# Fitting a minibinder to a DUF192 domain-containing protein

This site on a DUF192 domain-containing protein poses a mixed chemical problem. Aromatic and aliphatic side chains need shelter from water, while nearby lysines, arginines and backbone groups need polar partners. One 94-residue minibinder has to serve both.

Target sequence: MKLINKTKKKVISTKVIVRKKRYEIVLGLLLHKTRNYYIYDYLKWNKFGKKDAMLFKVRSKSGVHTWFMSFPISVFFLKGMKVVEKVKLMPFETYKPKDSYDCFVELDASKVNEINIGDKLEFR

Starting binder: GKHSPKELEKLLKIQAEALQKLNPDEPISLEAIYQGLKNIAKKHGDYGRFVLSSFVDAAEVHLEDDDEDDDDEDKEFMKELKEVRDSGKKVLAQ

Predicted complex (target, then binder):
């Protein structure tokens, strides 16, 4: 699955992982990074690569957290595939969006400027 | 973001210690995660207690969400999450 910025006509990610079930949303990267459980590898936690994204298909009224993240991330909140808010988060943080949204996407922190508020996105 | 780079590295190492006993060949267990967090909270003073408190805060975020559409498997997971959140709060209150 690809993430496309339709407004900028640019492919942002080619490796989108979708999270929909409650346990998938809570556990995030832990579900697919079993080697990250070893202490000698944990501090080298696999970062989001330049092609990676995680899409959370859930309304969260309470916000977002970076539990289990060992690196900073960029988060884009969507309503009708339009970006309504973006934030960069460090590990051990929580963030509550100011407005309603219907899903959000997480990418590496370096991607924060590749997507602007008001941009239209597509997942295909 | 109030942590210096050195403090953040220390917190991440302590979090890694809490997770080191997870078996990569088994499904993720919230109880196993919590027992690791409880151990580091006792062992590493305020830094360990912060890592546990960060988990409790994250659990609160998820427990505040509407669960109307959760299936039976997710309902059981969220019940377990509530139990470990409550247990962590008791440890932090000590």

Every structure and outcome here is computed, with no assay behind it. Each trial mutates the best design so far, called the incumbent, and is compared with it. Mutated residues are always the binder's, and their contact partners the target's. Mutations come in pairs, so neither can be judged alone.

## Trial 1: glutamine 20 to lysine, valine 61 to isoleucine

Q: Gln20 grazes Ile39, and Val61 in helix 3 contacts Ser62 and Gly63. I'm curious: do these mutations leave the target bound more firmly in the prediction?

A: No, about as firmly, so the incumbent stays. Lys20 finds no steady partner. Ile61 keeps a backbone hydrogen bond to Ser62 and trades Gly63 for Thr94, apparently an even exchange.

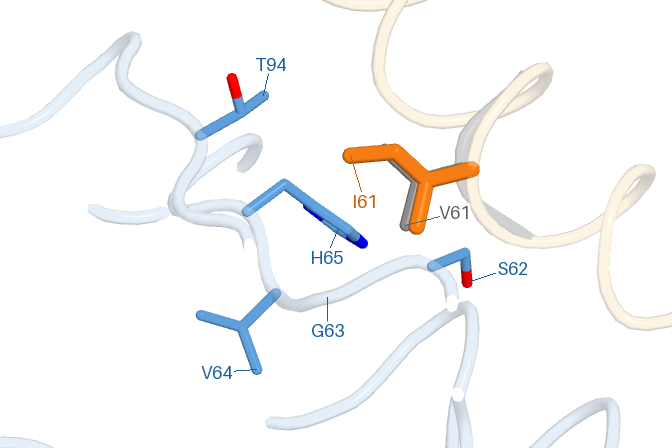
Valine 61 to isoleucine, with the old side chain gray, the new one orange, and target residues including Ser62, Gly63 and Thr94 blue. Here and below, any dashes link polar atoms that lie close in one sampled model; a bond that most other predictions lack is treated as absent in the text.

## Trial 2: isoleucine 33 to phenylalanine, leucine 37 to isoleucine

Q: In helix 2, Ile33 rests on Phe68 and Leu37 has no steady partner. Is this variant predicted to be a stronger binder?

A: No, weaker. Phe33 adds Leu30 and Trp67, and Ile37 reaches Trp67, but the binder's Gln15 and Leu19 lose Phe68. The ring may crowd its neighbours aside.

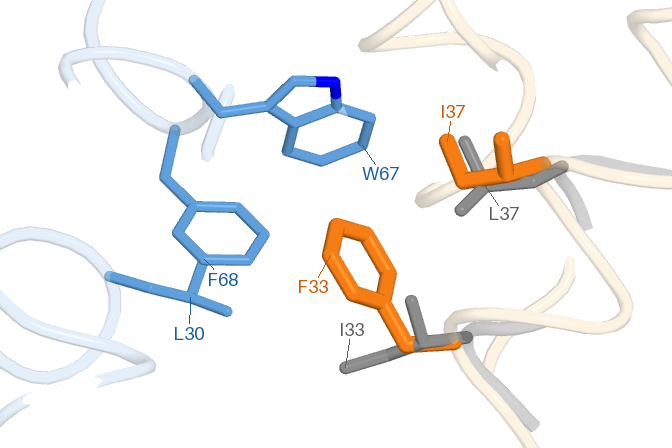
Isoleucine 33 to phenylalanine and leucine 37 to isoleucine, with target Leu30, Trp67 and Phe68.

## Trial 3: glycine 1 to tryptophan, valine 61 to leucine

Q: Gly1 hydrogen-bonds through its backbone to Glu93, while Val61 meets Ser62 and Gly63. Are these mutations expected to increase affinity?

A: No; no change is expected. Trp1 lies against Met90, Pro91 and Glu93, and Leu61 adds Val64 and Lys96. Both lose a backbone hydrogen bond, which may offset the extra packing.

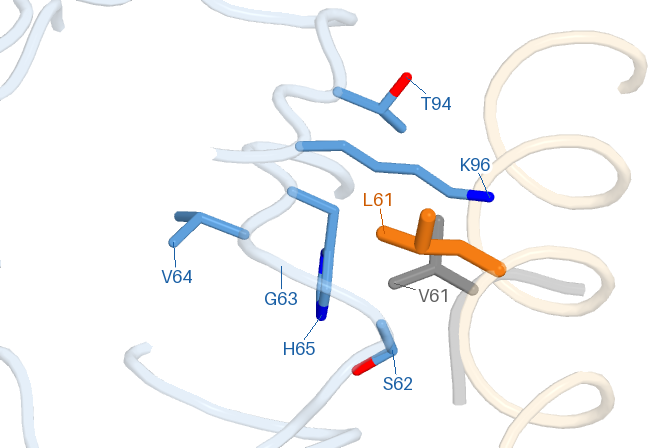
Valine 61 to leucine, with target Ser62, Gly63, Val64 and Lys96.

## Trial 4: histidine 62 to aspartate, aspartate 74 to glutamate

Q: His62 in helix 3 touches Ile25 and Val26 and hydrogen-bonds to Arg22 and His65. Asp74 in helix 4 contacts Lys21, Arg22 and Tyr23. Would this variant hurt the binder's modelled grip?

A: No, it would improve it, and it becomes the incumbent. Asp62 keeps only Val26 and the His65 bond, and Glu74 loses Tyr23. A carboxylate at 62 may be a better acceptor for His65 and suit the positively charged surroundings.

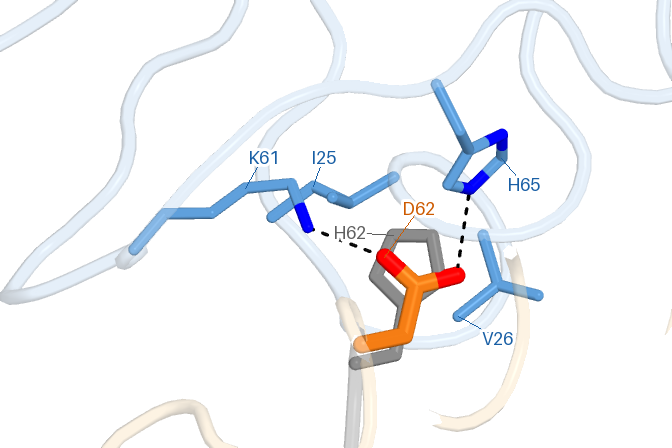
Histidine 62 to aspartate, with target Ile25, Val26 and His65.

## Trial 5: aspartate 62 to methionine, aspartate 70 to glutamine

Q: Asp62 bonds to His65, and Asp70, in a loop, forms salt bridges with Arg22 and Arg59. What is your view: is the target predicted to be held more firmly after these mutations?

A: No, less firmly. Met62 gains Ile25 but loses the hydrogen bond, and Gln70 touches Arg22 without a salt bridge. Removing two negative charges beside a basic surface is the likely cost.

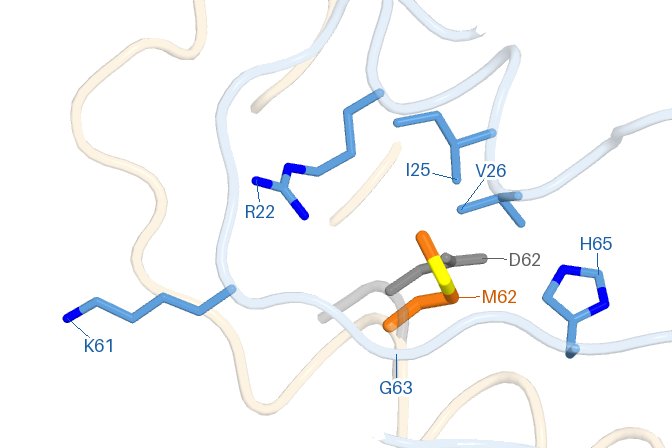
Aspartate 62 to methionine, with target Ile25, Val26 and His65.

## Trial 6: glutamine 15 to isoleucine, proline 24 to phenylalanine

Q: Gln15 in helix 1 lies against Phe68 and Phe92, and the loop residue Pro24 against Tyr37. Is this a stronger binder in the prediction?

A: No, it is weaker. Ile15 adds Leu43 and Phe24 moves to Leu30 and Ile39, but the binder's Leu12 loses Pro91 and Phe92. Helix 1 seems to shift from its seat.

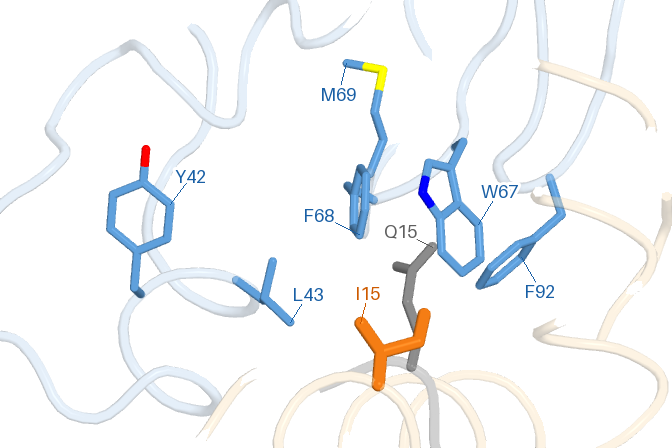
Glutamine 15 to isoleucine, with target Leu43, Phe68 and Phe92.

## Trial 7: leucine 12 to methionine, isoleucine 33 to tyrosine

Q: Leu12 in helix 1 touches Ser70, Pro91 and Phe92, and Ile33 touches Trp67 and Phe68. Should we expect higher affinity?

A: No; a large decrease is expected. Met12 loses Pro91, and Tyr33 keeps both partners, too little change to explain the drop. As in trial 2, a ring at 33 may fit poorly.

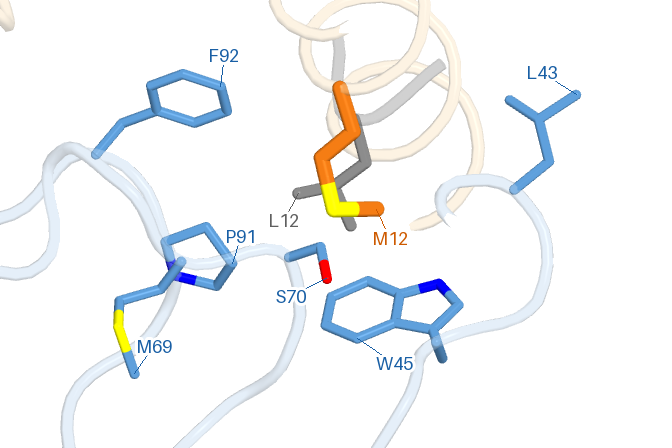
Leucine 12 to methionine, with target Ser70, Pro91 and Phe92.

## Trial 8: glutamine 15 to phenylalanine, aspartate 70 to glutamine

Q: Gln15 contacts Phe68 and Phe92, and Asp70 pairs with Arg22 and Arg59. Would these mutations hurt the predicted grip?

A: Yes, they would weaken it. Phe15 adds Trp67, but the binder's Ala16 loses Tyr42 and its Leu19 loses Phe68. Gln70 again forfeits the salt bridges. Crowding or lost charge could be responsible.

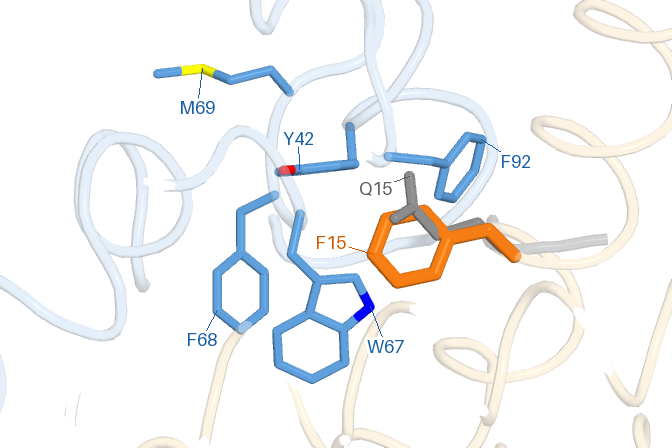
Glutamine 15 to phenylalanine, with target Tyr42, Trp67, Phe68 and Phe92.

## Trial 9: aspartate 66 to glutamine, aspartate 67 to tyrosine

Q: In the acidic loop, Asp66 makes a backbone hydrogen bond to Arg22, which Asp67 only brushes. I wonder, does the modelled hold on the target become firmer?

A: No, it is just as firm. Gln66 loses that bond, while Tyr67 settles against Arg22. Neither aspartate formed a salt bridge, which may make their charges dispensable.

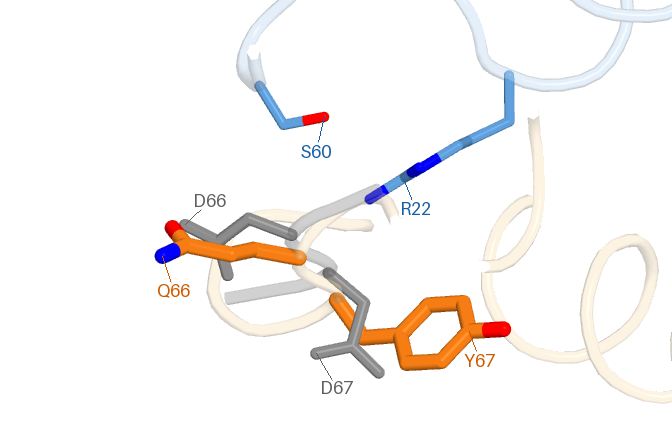
Aspartate 66 to glutamine and aspartate 67 to tyrosine, with target Arg22 and Ser60.

## Trial 10: leucine 11 to arginine, leucine 12 to isoleucine

Q: Both helix 1 leucines touch Phe92, and Leu12 also meets Ser70 and Pro91. Is the variant computed to bind more strongly?

A: No, more weakly. Arg11 adds Met90 and a bond to the Pro91 backbone, but Ile12 keeps only Ser70. The binder's Ala16 and Leu19 also lose Tyr42, suggesting a displaced helix.

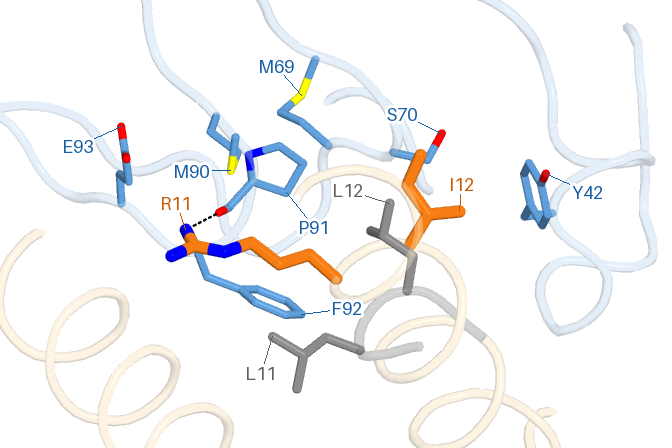
Leucine 11 to arginine and leucine 12 to isoleucine, with target Ser70, Met90, Pro91 and Phe92.

## Trial 11: isoleucine 28 to leucine, aspartate 70 to glutamate

Q: The loop residue Ile28 rests on Leu27 and Leu30, and Asp70 pairs with Arg22 and Arg59. Is an increase in affinity expected?

A: No; no change is expected. Leu28 adds Leu31, and Glu70 keeps the Arg22 salt bridge, though not the one to Arg59. Preserving each position's chemistry seems sufficient.

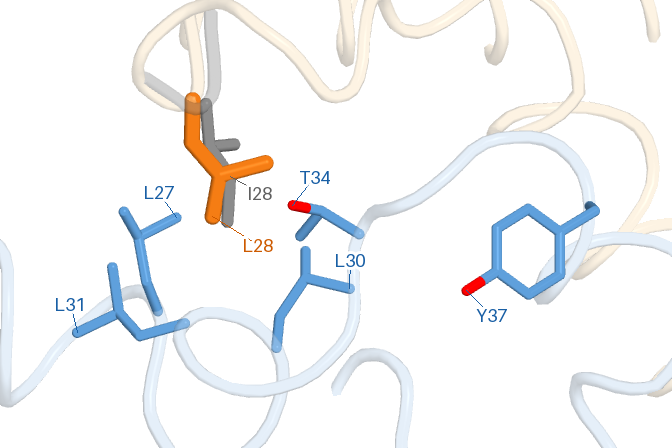
Isoleucine 28 to leucine, with target Leu27, Leu30 and Leu31.

## Trial 12: aspartate 65 to phenylalanine, glutamate 74 to aspartate

Q: Asp65, just past helix 3, pairs with Arg22 and bonds to the Ser62 backbone. Glu74 contacts Lys21 and Arg22. Would this variant loosen the modelled grip?

A: No, it would tighten it, giving a new incumbent. Phe65 nestles among Arg22, Ile25, Val58, Ser60 and Ser62, probably burying enough nonpolar surface to repay the lost salt bridge. Asp74 pairs with Lys21 and regains the Tyr23 backbone bond, which may also help.

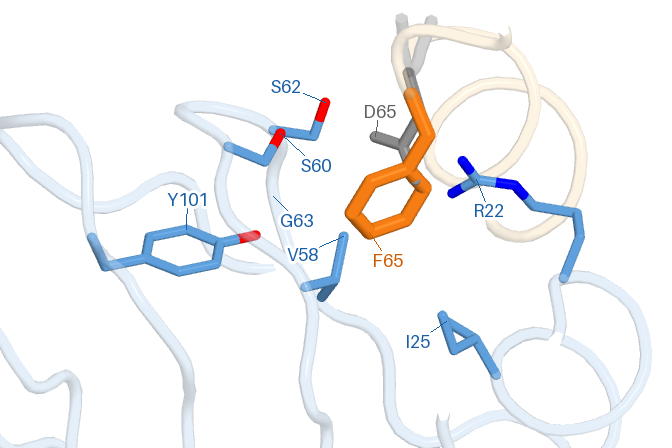
Aspartate 65 to phenylalanine, with target Arg22, Ile25, Val58, Ser60 and Ser62.

## Trial 13: glutamine 15 to glutamate, phenylalanine 65 to aspartate

Q: Gln15 now touches Trp67 and Phe92, and Phe65 covers Ile25, Val58 and their neighbours. I would value your insight: is firmer binding predicted?

A: No, less firm. Asp65 recovers the Arg22 salt bridge but gives up the ring's packing. Glu15 sits against Phe68 and Phe92, where a charge is probably costly, and several binder contacts with Trp67 vanish.

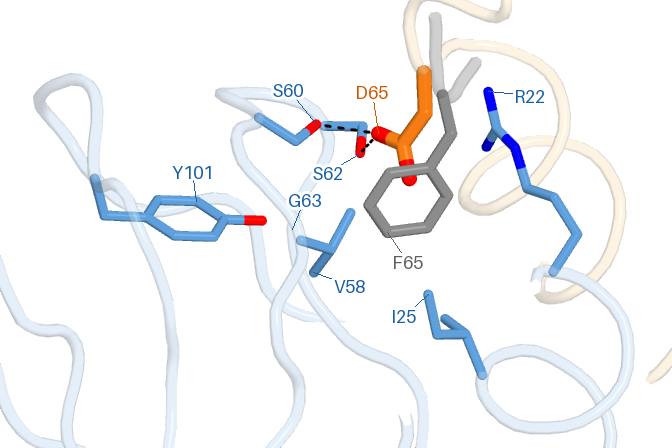
Phenylalanine 65 to aspartate, with target Arg22, Ile25, Ser60 and Ser62.

## Trial 14: leucine 12 to phenylalanine, aspartate 74 to glutamine

Q: Leu12 contacts Ser70, Pro91 and Phe92. Asp74 pairs with Lys21 and bonds to the backbone of Arg22 and Tyr23. Is this a stronger binder by prediction?

A: No, a weaker one. Phe12 keeps its partners but may crowd the binder's Leu8 and Val51, which lose Phe92. Gln74 drops the salt bridge and the Tyr23 bond, another plausible cost.

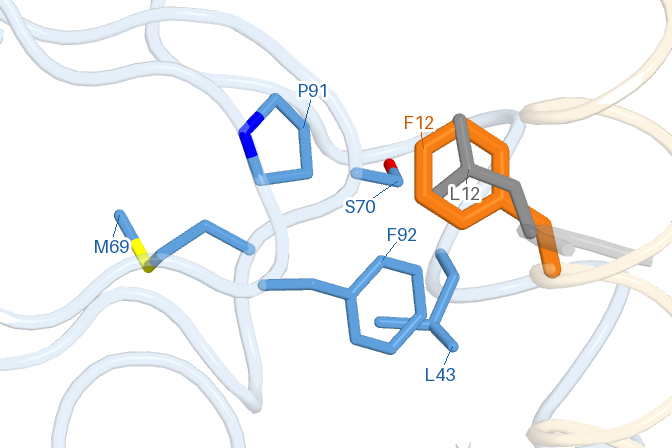
Leucine 12 to phenylalanine, with target Ser70, Pro91 and Phe92.

## Trial 15: glutamate 64 to proline, aspartate 71 to glutamine

Q: Glu64, ending helix 3, pairs with Lys96 and bonds through its backbone to Ser62. Asp71 in the loop pairs with Lys21. Is affinity expected to rise?

A: No; a decrease is expected. Neither new residue holds a steady contact, and the binder's Phe65 loses its Ser62 bond. The missing salt bridges and proline's constrained backbone are likely causes.

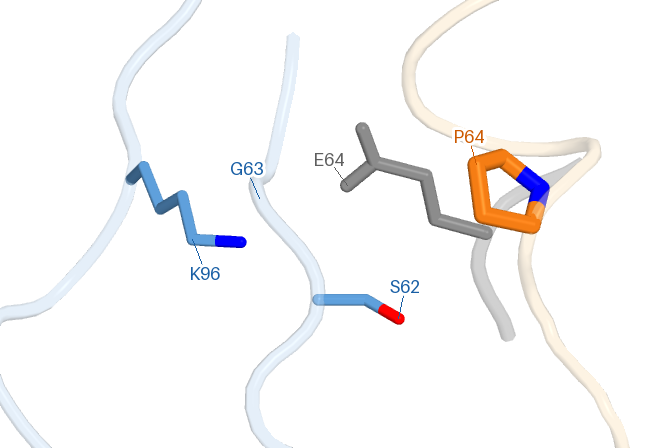
Glutamate 64 to proline, with target Ser62, Gly63 and Lys96.

## Trial 16: leucine 19 to phenylalanine, glutamate 64 to arginine

Q: Leu19 in helix 1 touches Tyr42, Trp67 and Phe68, while Glu64 engages Ser62 and Lys96. Would the predicted grip suffer?

A: Yes, it would weaken. Phe19 trades Trp67 for Leu30, and Arg64 only skims Ser60 and Ser62. Reversing the charge removes the Lys96 salt bridge and may add repulsion.

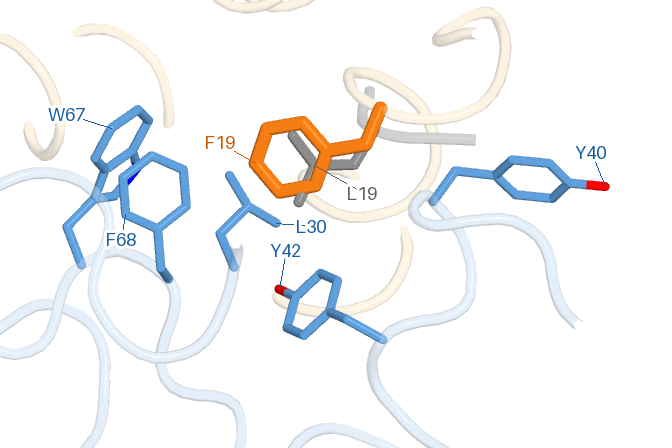
Leucine 19 to phenylalanine, with target Leu30, Tyr42, Trp67 and Phe68.

## Trial 17: phenylalanine 55 to tryptophan, leucine 81 to lysine

Q: Phe55 in helix 3 lies against Trp67, and Leu81 in helix 4 against Val26. I'm curious: is the target bound more firmly in the model?

A: No, far less firmly. Trp55 moves to Phe68, and the binder's Leu19 and Val51 lose contacts with Trp67. Lys81 still touches Val26, bringing charge to a nonpolar spot. Either could be disruptive.

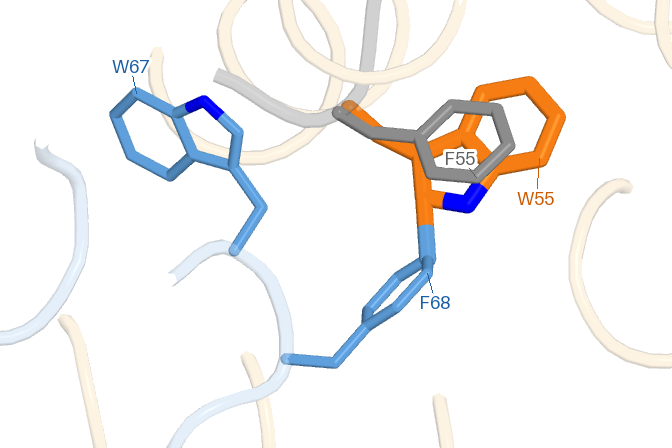
Phenylalanine 55 to tryptophan, with target Trp67 and Phe68.

## Trial 18: leucine 12 to alanine, phenylalanine 65 to arginine

Q: Leu12 meets Ser70, Pro91 and Phe92, and Phe65 packs broadly around Ile25 and Val58. Is stronger binding predicted for this variant?

A: No, it binds about as well. Ala12 makes only glancing contacts, and Arg65 trades most of the ring's packing for hydrogen bonds to Ser62 and the Gly63 backbone. The contacts do not readily explain this tolerance, but neither old side chain appears indispensable.

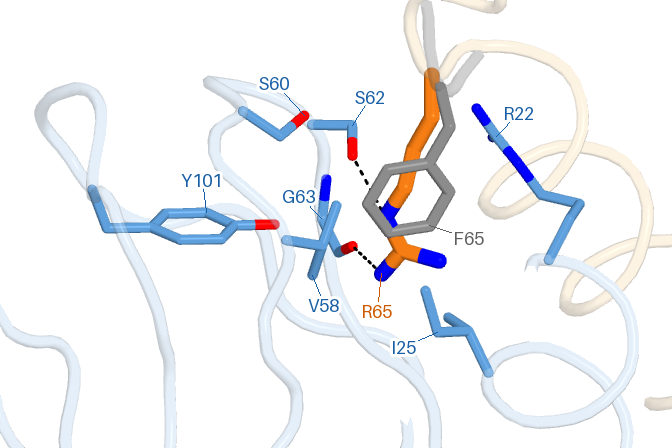
Phenylalanine 65 to arginine, with target Ile25, Val58, Ser62 and Gly63.

## Trial 19: glycine 1 to histidine, glutamate 26 to aspartate

Q: Gly1 now only grazes Glu93, and the loop residue Glu26 only grazes Lys33. Are these mutations expected to increase affinity?

A: Yes, an increase is expected, and the variant becomes the incumbent. His1 has no steady partner, while Asp26 makes a backbone hydrogen bond to Lys33. The binder's Glu73 also pairs with Lys21. A better-seated loop may contribute, though the contact changes are modest.

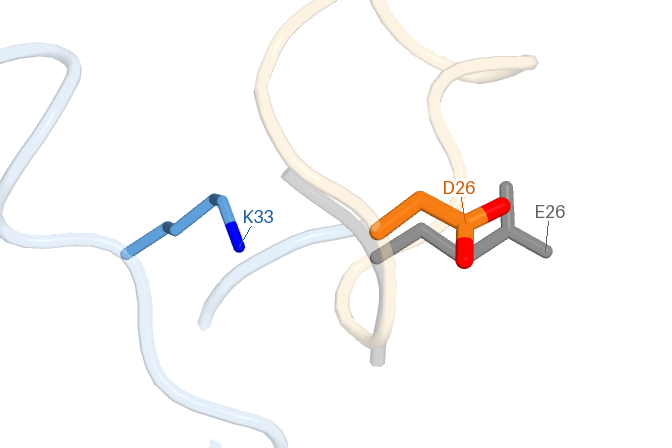
Glutamate 26 to aspartate, with target Lys33.

## What this target wants from a binder

The best design comes from trial 19. It carries His1, Asp26, Asp62 and Phe65, with position 74 back at aspartate, and is predicted to bind far better than the start, with a confidently modelled interface.

Final binder: HKHSPKELEKLLKIQAEALQKLNPDDPISLEAIYQGLKNIAKKHGDYGRFVLSSFVDAAEVDLEFDDEDDDDEDKEFMKELKEVRDSGKKVLAQ

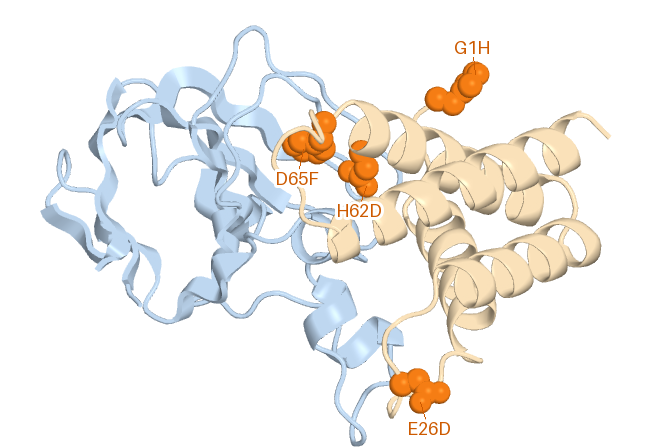
The whole final complex, with the target pale blue, the binder pale orange, and side chains that differ from the start as orange spheres.

Against the target's Tyr42, Trp67, Phe68 and Phe92, the predictions favor the existing, largely nonpolar face: the binder's Leu8, Leu11, Leu12, Leu19, Ile33, Leu37, Phe50, Val51 and Phe55. They also favor neutral, polar Gln15, which ends up bonded to the target's Trp67 backbone. The binder's Ile28, Phe77 and Leu81 cover the target's aliphatic patch around Val26 and Leu27.

On the polar side, they favor binder carboxylates: at 62 for the target's His65, at 64 near its Lys96, and at 70, 71 and 74 for its Lys21 and Arg22. Phenylalanine suits binder position 65, although arginine is tolerated alongside Ala12. Position 61 accepts several aliphatic side chains.

With the caution that every mutation has a companion, the predictions argue against new or larger rings at binder positions 12, 15, 19, 33 and 55, charge at 11, 15 or 81, and removing the acids that pair with the target's basic residues.